Side-chain changes in a minibinder against an Erigeron canadensis phosphotransfer protein

The target was histidine-containing phosphotransfer protein 1-like isoform X1 from Erigeron canadensis.

Target sequence: MDVSQLERQCRDYARCLYDEGDIDEQFIQLQKLQDESNPSFVFEVISLFFEDTEKLLYNLTSALHQENVDYKQVDAHVHQLKGSSSSIGALKLKNLCIVFRNYCGEKNREGCLECLQQAKRECILIRSKLEVLFNKKRRINGWDPSSPMYCLVPGAHTGTPHRTHAR

Starting sequence of the 72-residue minibinder: QHGKRMRELFEKIARKVKDRLKERREKEEDEEEEDDEEEDDEEKELKEAILELLEWLKNLLEKYRKRRRRED

Predicted starting complex, target first:
């Protein structure tokens, strides 16, 4: 498969993610900042996003399991998660944060816990989808078969590539 | 070394903004007036996207600095 075919596959996959609402125009703008001088730029930004998001989700879990929930604290964490999601174009997570903040305003613990579970699931889903995208781009950029595949999971089992691709 | 990674990424973005503005100045000398509104909207979207990204990275750097002060 030549470079032109791989580039079309990459664009088609990204378009599917856009049409499905997984990413928005902000992600498209993020891709425009990557060039030959920074071939890993988008991957680096997205890696920081997932590292930050893991901390935010941990803090949200801790805050919502307090005997007396401090909804101002929860709302602050959700606001940060909304900002992070918006900045990388993670549209479903951004929209979920809007609903999550409404539950914070109502001091609705059950609604907040439901949104937290949905946020954790969406993070897993979008991470997997973006890993597929990055591995398609890796093939375009002269992929070295001895190089490990892109993996966005913090603390994942990185010793053997086969463990991260169990289907 | 999160702070180093974030600072390096911030600098990469800032350099791209500078390069983008230089390319726009050169392009404005050659372009017809008829297409200005459509290109202005695309440029506005790109600038807004970059500013949003820079604000987010700035906030991450601030969070990292606050965590270090508490660890001493």
């Amino acid at each position: 498969m030549d470079v032109s075919q791989l580039e079309r596959q990459c664009r088609d996959y990204a378009r599917c993610l856009y049409d499905e609402g997984d990413i928005d125009e902000q992600f498209i703008q993020l891709q425009k900042l990557q060039d030959e001088s920074n071939p890993s730029f988008v991957f680096e930004v997205i890696s920081l996003f997932f590292e930050d998001t893991e901390k935010l989700l941990y803090n949200l879990t801790s805050a919502l399991h307090q005997e007396n929930v401090d909804y101002k604290q929860v709302d602050a964490h959700v606001h940060q998660l909304k900002g992070s999601s918006s900045s990388i174009g993670a549209l479903k997570l951004k929209n979920l944060c809007i609903v999550f903040r409404n539950y914070c305003g109502e001091k609705n613990r059950e609604g907040c816990l439901e949104c937290l579970q949905q946020a954790k699931r969406e993070c897993i889903l979008i991470r997997s989808k973006l890993e597929v995208l990055f591995n398609k781009k890796r093939r375009i950029n002269g992929w070295d078969p001895s190089s490990p595949m892109y993996c966005l999971v913090p603390g994942a089992h990185t010793g053997t590539p086969h463990r991260t691709h169990a289907r | 070394q999160h702070g180093k990674r974030m600072r390096e990424l911030f600098e990469k973005i800032a350099r791209k903004v500078k390069d983008r503005l230089k390319e726009r100045r050169e392009k404005e000398e050659d372009e017809e007036e008829e297409d200005d509104e459509e290109e202005d909207d695309e440029e506005k979207e790109l600038k807004e996207a970059i500013l949003e990204l820079l604000e987010w990275l700035k906030n991450l750097l601030e969070k990292y600095r606050k965590r270090r002060r508490r660890e001493d």

None of these binders was made or assayed; their structures and the effects on binding are all predictions.

1. Following A49E and L60I, the binder was predicted to bind the target less tightly than the starting design. Both positions lay in the binder's second helix, where Ala49 had rested against target Gln29 and made a backbone hydrogen bond to Gln26, and Leu60 had lain against target Asp52. The variant could not be placed reliably on the target, so its new contacts were unknown. A long, charged glutamate may have fitted poorly where alanine sat close to the target, or the β-branched isoleucine may have suited the helix less well than leucine. The two effects could not be separated, and the starting design remained the current lead.

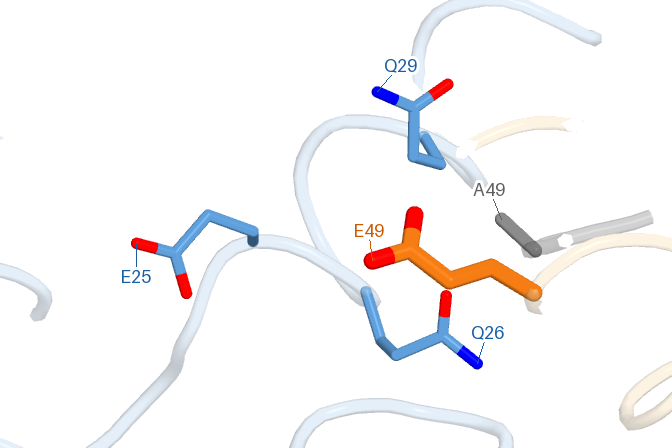
The A49E change near target Glu25, Gln26 and Gln29, with the old side chain in gray, the new one in orange and the target's residues in blue. Dashes in these pictures mark polar contacts in a single prediction; some don't hold up in repeat predictions, and the text doesn't count them.

2. Engineered into the current lead, the L9Y change loosened predicted binding. Leu9, in the binder's first helix, had nestled among target Phe41, Glu44 and Val45, a largely nonpolar patch well suited to an aliphatic side chain. No dependable model of the complex emerged with tyrosine. Its rigid ring and polar hydroxyl were plausibly too much for the space that leucine had filled, and Leu9 was kept.

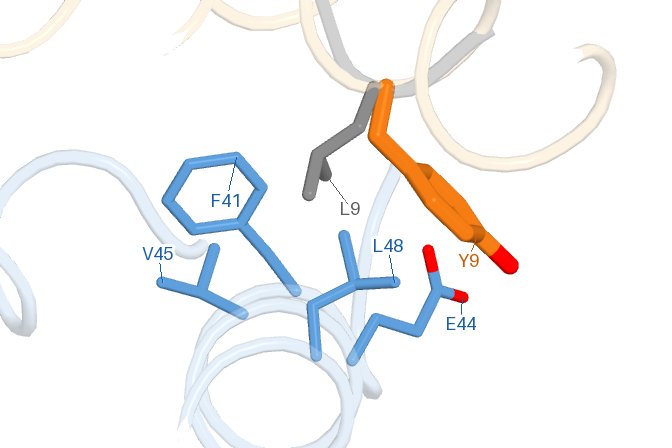
The L9Y variant laid onto the earlier design's pose, with target Phe41, Glu44, Val45 and Leu48.

3. Binding to the target under E52Q was predicted to improve. Glu52, in the binder's second helix, had touched target Ser86 and Ser87, forming hydrogen bonds to Ser86 and to the backbone of Ser87. Gln52 kept the bond to Ser86 and the packing against Ser87 but gave up the other interactions, so added contact did not explain the gain. One possible reason was that a neutral amide costs less to withdraw from water than a carboxylate, particularly beside serines that offer no countercharge. This variant became the current lead.

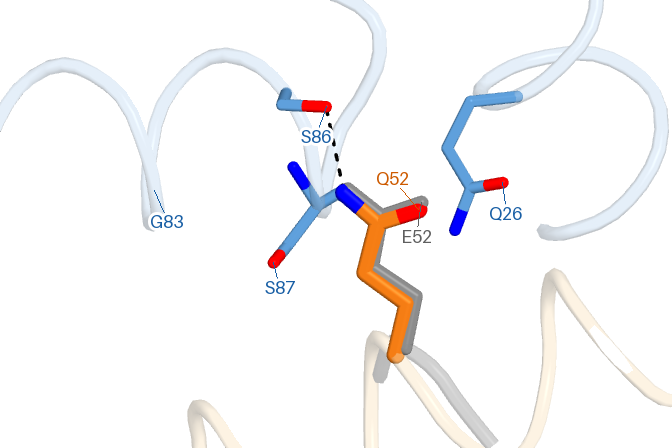
The E52Q change beside target Gln26, Gly83, Ser86 and Ser87.

4. With the current lead as the baseline, K16W and W56L together lowered predicted affinity sharply. Lys16, in the binder's first helix, had formed a salt bridge with target Asp35, lain along Leu33 and hydrogen-bonded to that residue's backbone. Trp56, in the second helix, had spread across target Val45, Leu48, Phe49, Ser84, Ser87 and Ile88. The variant had no well-defined binding position. Tryptophan could not reproduce the charge of lysine, and leucine could hardly cover the area of an indole ring, so either change might have been responsible. Both were discarded.

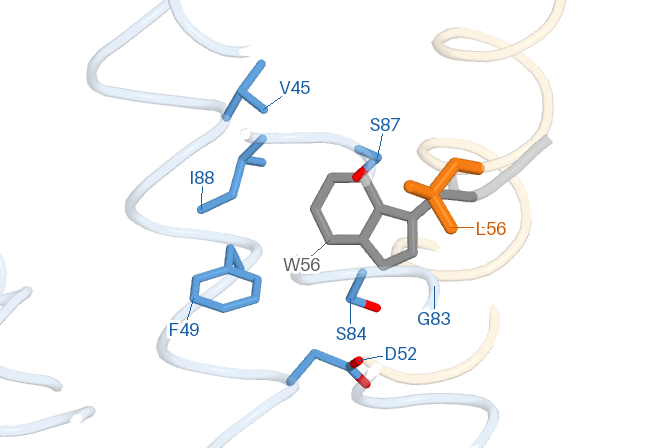
The W56L change among target Val45, Phe49, Ser84, Ser87 and Ile88.

5. Following M6I and K12I, the binder was predicted to bind the target much more tightly. Both changes lay in its first helix. Ile6 met target Leu48, as Met6 had done. Lys12 had touched only target Asn38 in the current lead, whereas Ile12 also reached Phe41. Elsewhere, binder Arg5 gained a salt bridge with target Glu44, while binder Leu9 lost its contact with Leu48, Trp56 lost its contact with Val45, and Lys16 lost its hydrogen bond to the Leu33 backbone. Extending the nonpolar face of the helix over Phe41 was a plausible source of the gain, although neither change was tried alone and credit could not be assigned. Both were carried forward with E52Q in the new current lead.

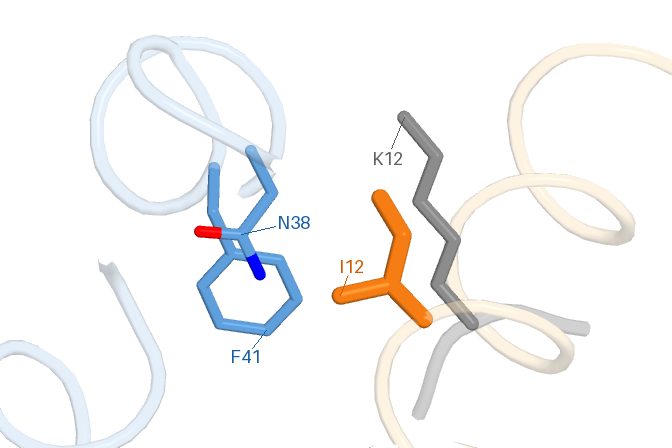
The K12I change next to target Asn38 and Phe41.

6. Engineered into the current lead, K16L and L60N greatly weakened predicted binding. Binder Lys16 had paired with target Asp35 and lain against Leu33, while binder Leu60 had been in contact with target Leu48 and Asp52. The resulting complex was too uncertain for contacts to be read from it. Leucine removed the charge facing Asp35, and asparagine put a polar group, with a poor tendency to form helices, beside the nonpolar Leu48. Both variants that replaced Lys16 had now fared badly, which suggested that its salt bridge mattered, but each carried another change that could have caused the loss. The current lead was retained.

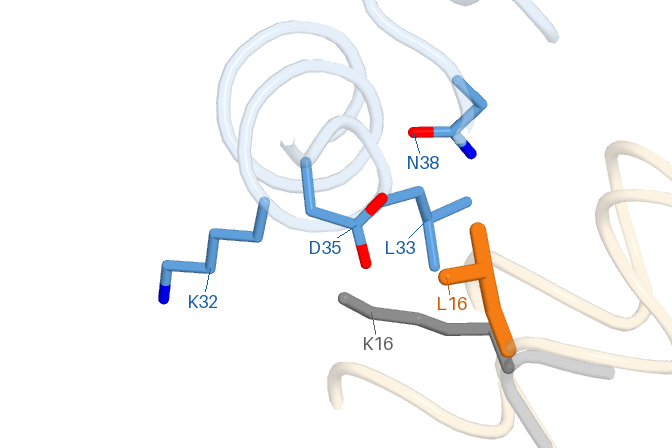
The K16L change near target Lys32, Leu33, Asp35 and Asn38.

7. Binding to the target under R67E was predicted to be essentially preserved. Arg67, toward the end of the binder's second helix, had made a salt bridge with target Asp52 while pressing against the like-charged Lys55. Glu67 formed a salt bridge with Lys55 instead. Because the target presented both charges here, the reversal appeared to trade one ion pair for another, and relieving the repulsion brought no evident net benefit. The change was not adopted.

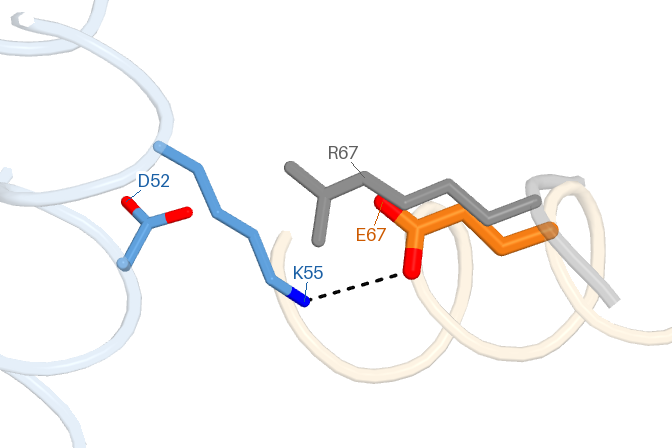
The R67E change opposite target Asp52 and Lys55.

8. With the current lead as the baseline, W56F and R67E left predicted affinity about level. Binder Phe56 retained the contacts of tryptophan with target Phe49, Ser84 and Ser87 but no longer reached Leu48 or Ile88, and Glu67 again paired with target Lys55. Nearby, binder Leu53 came into contact with target Val45, and Gln52 gained a backbone hydrogen bond with Ser87. Since R67E alone had been neutral, the smaller aromatic ring seemed to be tolerated, perhaps because its neighbours made up for the lost surface. Neither change was carried forward.

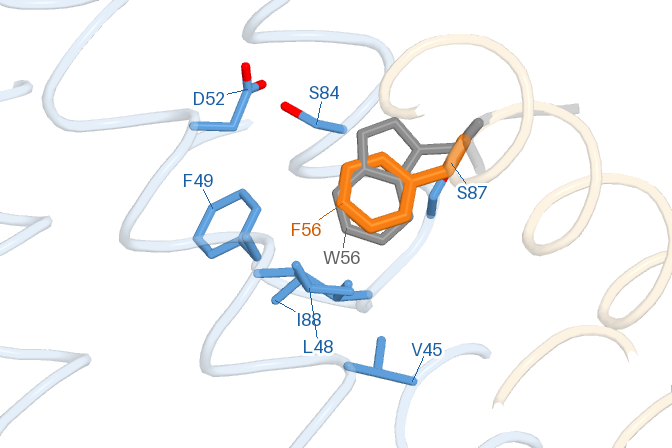
The W56F change amid target Leu48, Phe49, Ser84, Ser87 and Ile88.

9. Following E38R, the binder was expected to bind the target about as tightly as the current lead. Position 38 lay in an acidic stretch of the binder's second helix, and neither glutamate nor arginine made lasting contact with the target. A charge reversal away from the interface evidently had little to act on, and Glu38 stayed.

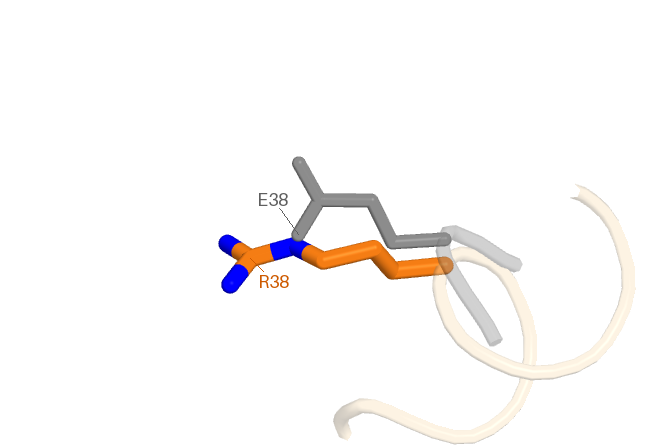
The E38R change, with no target residue close enough to be drawn.

10. Engineered into the current lead, Q1Y and L46I loosened predicted binding. The binder's first residue, which preceded the first helix, had no persistent contact with the target as either glutamine or tyrosine. In the second helix, Leu46 had sat firmly against target Gln29, whereas Ile46 only grazed it. Isoleucine branches closer to the backbone and may have lacked the reach of leucine. This made L46I the likelier cause, though it was not isolated, and both changes were dropped.

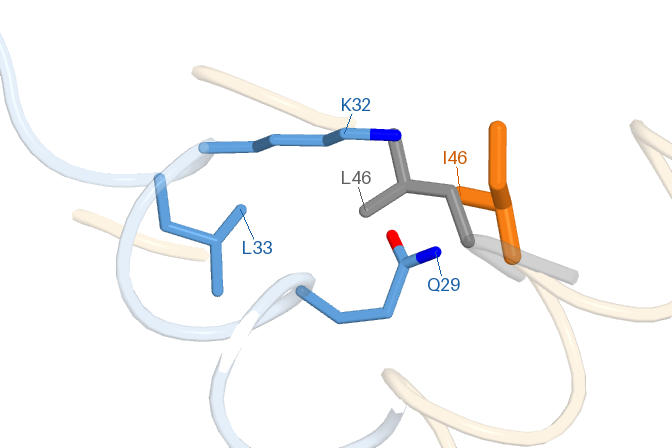
The L46I change beside target Gln29, Lys32 and Leu33.

11. Binding to the target under D40I and R67E was computed to be roughly unchanged. Position 40, in the binder's second helix, stayed clear of the interface as both aspartate and isoleucine. Binder Glu67 once more exchanged the salt bridge with target Asp52 for one with Lys55. The result matched that of R67E alone, suggesting that a hydrophobic side chain added nothing where it had no partner. The current lead stood.

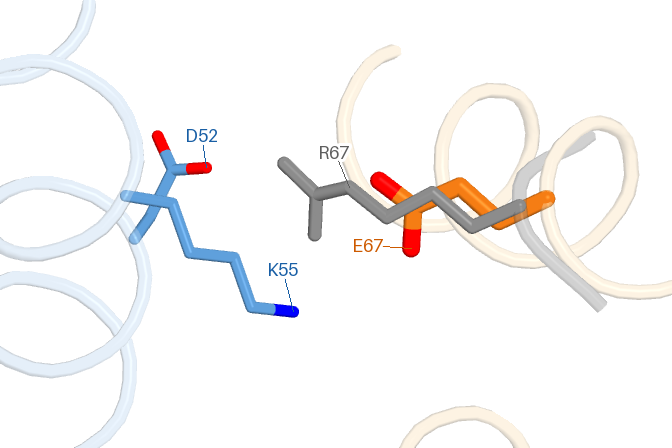
The R67E change in this variant, shown with target Asp52 and Lys55.

12. With the current lead as the baseline, H2L and K18R kept predicted affinity close to where it had been. His2, at the start of the binder's first helix, had hydrogen-bonded to target Glu51; Leu2 could not do so and merely brushed Leu48. Position 18 of the same helix did not engage the target with either basic residue. The lost hydrogen bond thus appeared to be worth little, as is common for polar contacts at an interface rim, where water competes. Neither change was retained.

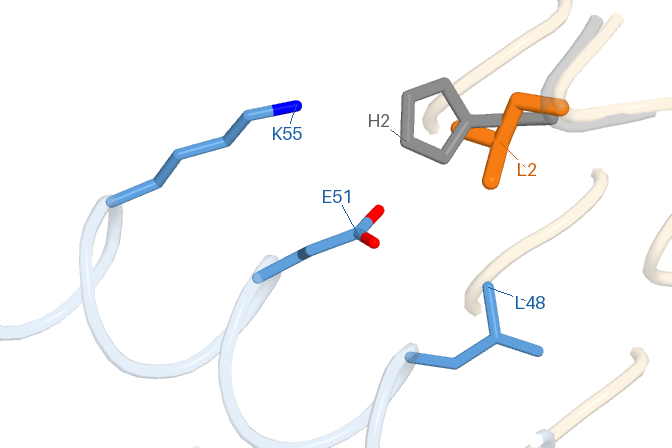
The H2L change near target Leu48, Glu51 and Lys55.

13. Following Q52F, the binder was predicted to bind the target less tightly. Binder Gln52 had hydrogen-bonded to target Ser86 and rested against Ser87. Phe52 lost both interactions and showed only a backbone hydrogen bond with Ser87. Phenylalanine is as uncharged as glutamine, so the absence of charge was evidently not sufficient. Taken with E52Q, the result suggested that this serine-rich site preferred a side chain that was neutral yet able to form hydrogen bonds. Gln52 was kept.

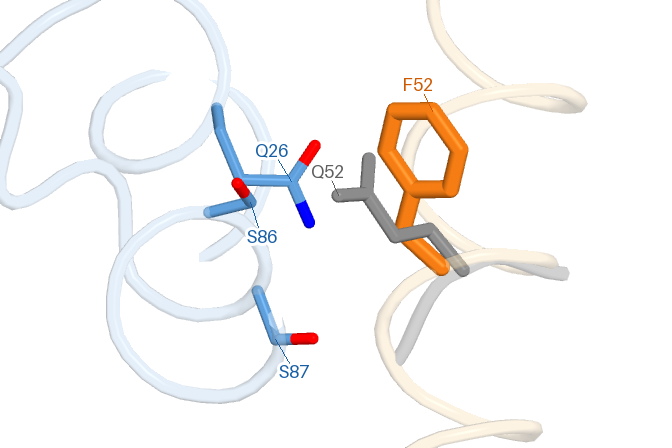
The Q52F change beside target Gln26, Ser86 and Ser87.

14. Engineered into the current lead, the E45A change largely preserved predicted binding. Glu45, in the binder's second helix, had made only glancing contact with target Glu25 and Gln29. Ala45 still skimmed Gln29, and binder Gln52 gained some packing against target Ser86. Removing an acid near the acidic Glu25 might have helped, but the two were probably too loosely associated for it to matter. The change was set aside.

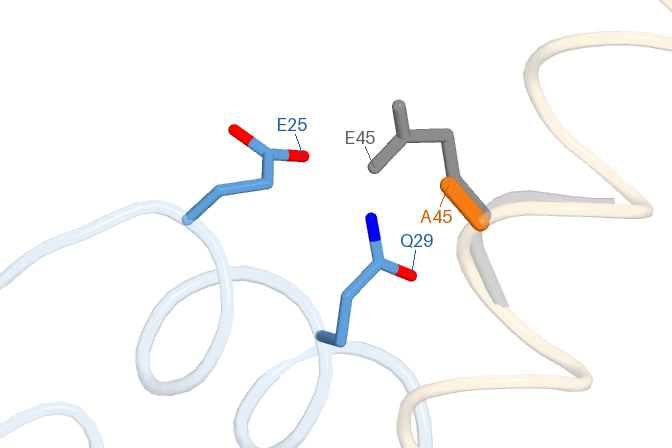
The E45A change near target Glu25 and Gln29.

15. Binding to the target under R5K and R67F was predicted to be impaired. Arg5, in the binder's first helix, had formed salt bridges with both target Glu44 and Glu51 while lying across Leu48. Lys5 kept Glu44 and Leu48 but lost Glu51, consistent with an amine spanning less than a guanidinium group. Binder Phe67 made no stable contact, giving up the salt bridge of arginine with target Asp52 and, unlike glutamate, forming none in its place. Either lost ion pair could have accounted for the decline, and both arginines were retained.

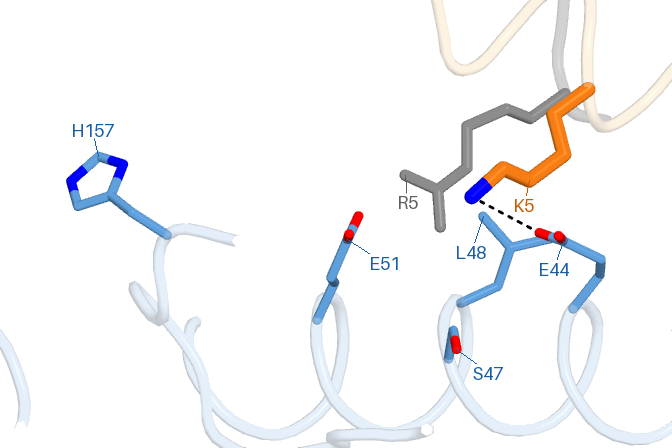
The R5K change among target Glu44, Ser47, Leu48 and Glu51.

16. With the current lead as the baseline, H2L alone held predicted affinity at about the same level. As before, the binder lost its hydrogen bond from His2 to target Glu51, and Leu2 touched Leu48 only lightly. The single change supported the inference that this bond was dispensable, and indicated that K18R had not been masking a loss in variant 12. His2 remained in the current lead.

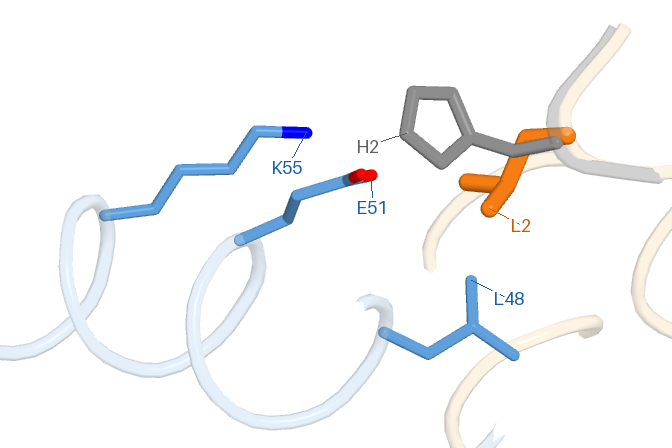
The H2L change on its own, shown with target Leu48, Glu51 and Lys55.

17. Following K22R, the binder was expected to hold the target about as tightly as the current lead did. Position 22, in the binder's first helix, made no sustained contact with the target before or after the change. Swapping one positive side chain for another outside the interface had no apparent effect, and the change was not taken up.

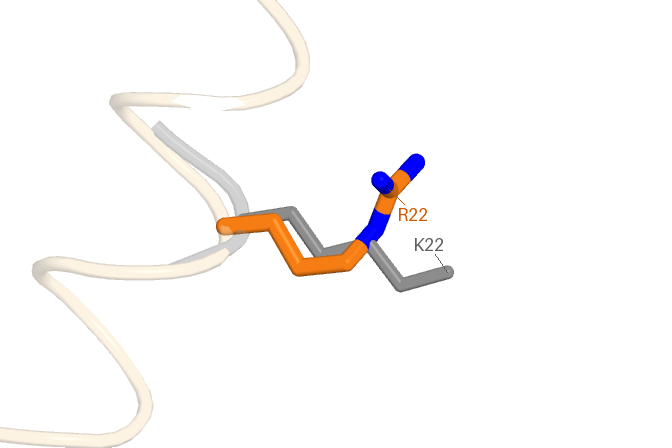
The K22R change, with no target residue near enough to be shown.

The best design overall was variant 5, which carried M6I, K12I and E52Q. It was predicted to bind far more tightly than the starting design, and its interface was modelled with confidence.

Final sequence: QHGKRIRELFEIIARKVKDRLKERREKEEDEEEEDDEEEDDEEKELKEAILQLLEWLKNLLEKYRKRRRRED

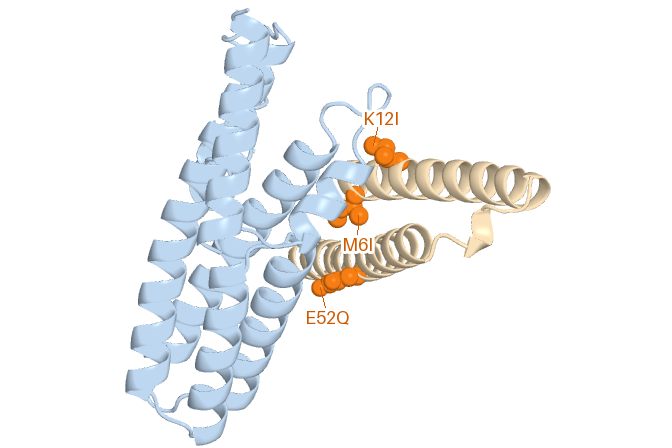
The whole final complex, with the target in pale blue, the binder in pale orange and the side chains that differ from the start as orange spheres.

For this target, the predictions favored a binder that laid nonpolar side chains from both helices over the surface formed by target Leu30, Leu33, Phe41, Val45, Leu48, Phe49 and Ile88. The first helix supplied aliphatic residues at positions 6, 9, 12 and 13, with the paired isoleucines at 6 and 12 giving the largest predicted gain. The second supplied Ile50, Leu53, Leu60 and an aromatic ring at 56, where either tryptophan or phenylalanine served. Leu46 and the small Ala49 met target Gln29, and position 52 did best with a neutral hydrogen-bonding side chain facing target Ser86 and Ser87.

Around this core, the favored design matched the target's acids with basic residues: Arg5 for Glu44 and Glu51, Lys16 for Asp35, and Lys63, which was never varied, for Asp52. Position 67 accepted either charge, and the changes tried at binder positions 2, 18, 22, 38, 40 and 45 made little difference. The predictions argued most directly against tyrosine at 9 and against glutamate or phenylalanine at 52. Less certainly, because these changes were tried only in pairs, they also disfavored lysine at 5, loss of the charge at 16, isoleucine at 46, glutamate at 49, leucine at 56, isoleucine or asparagine at 60, and phenylalanine at 67.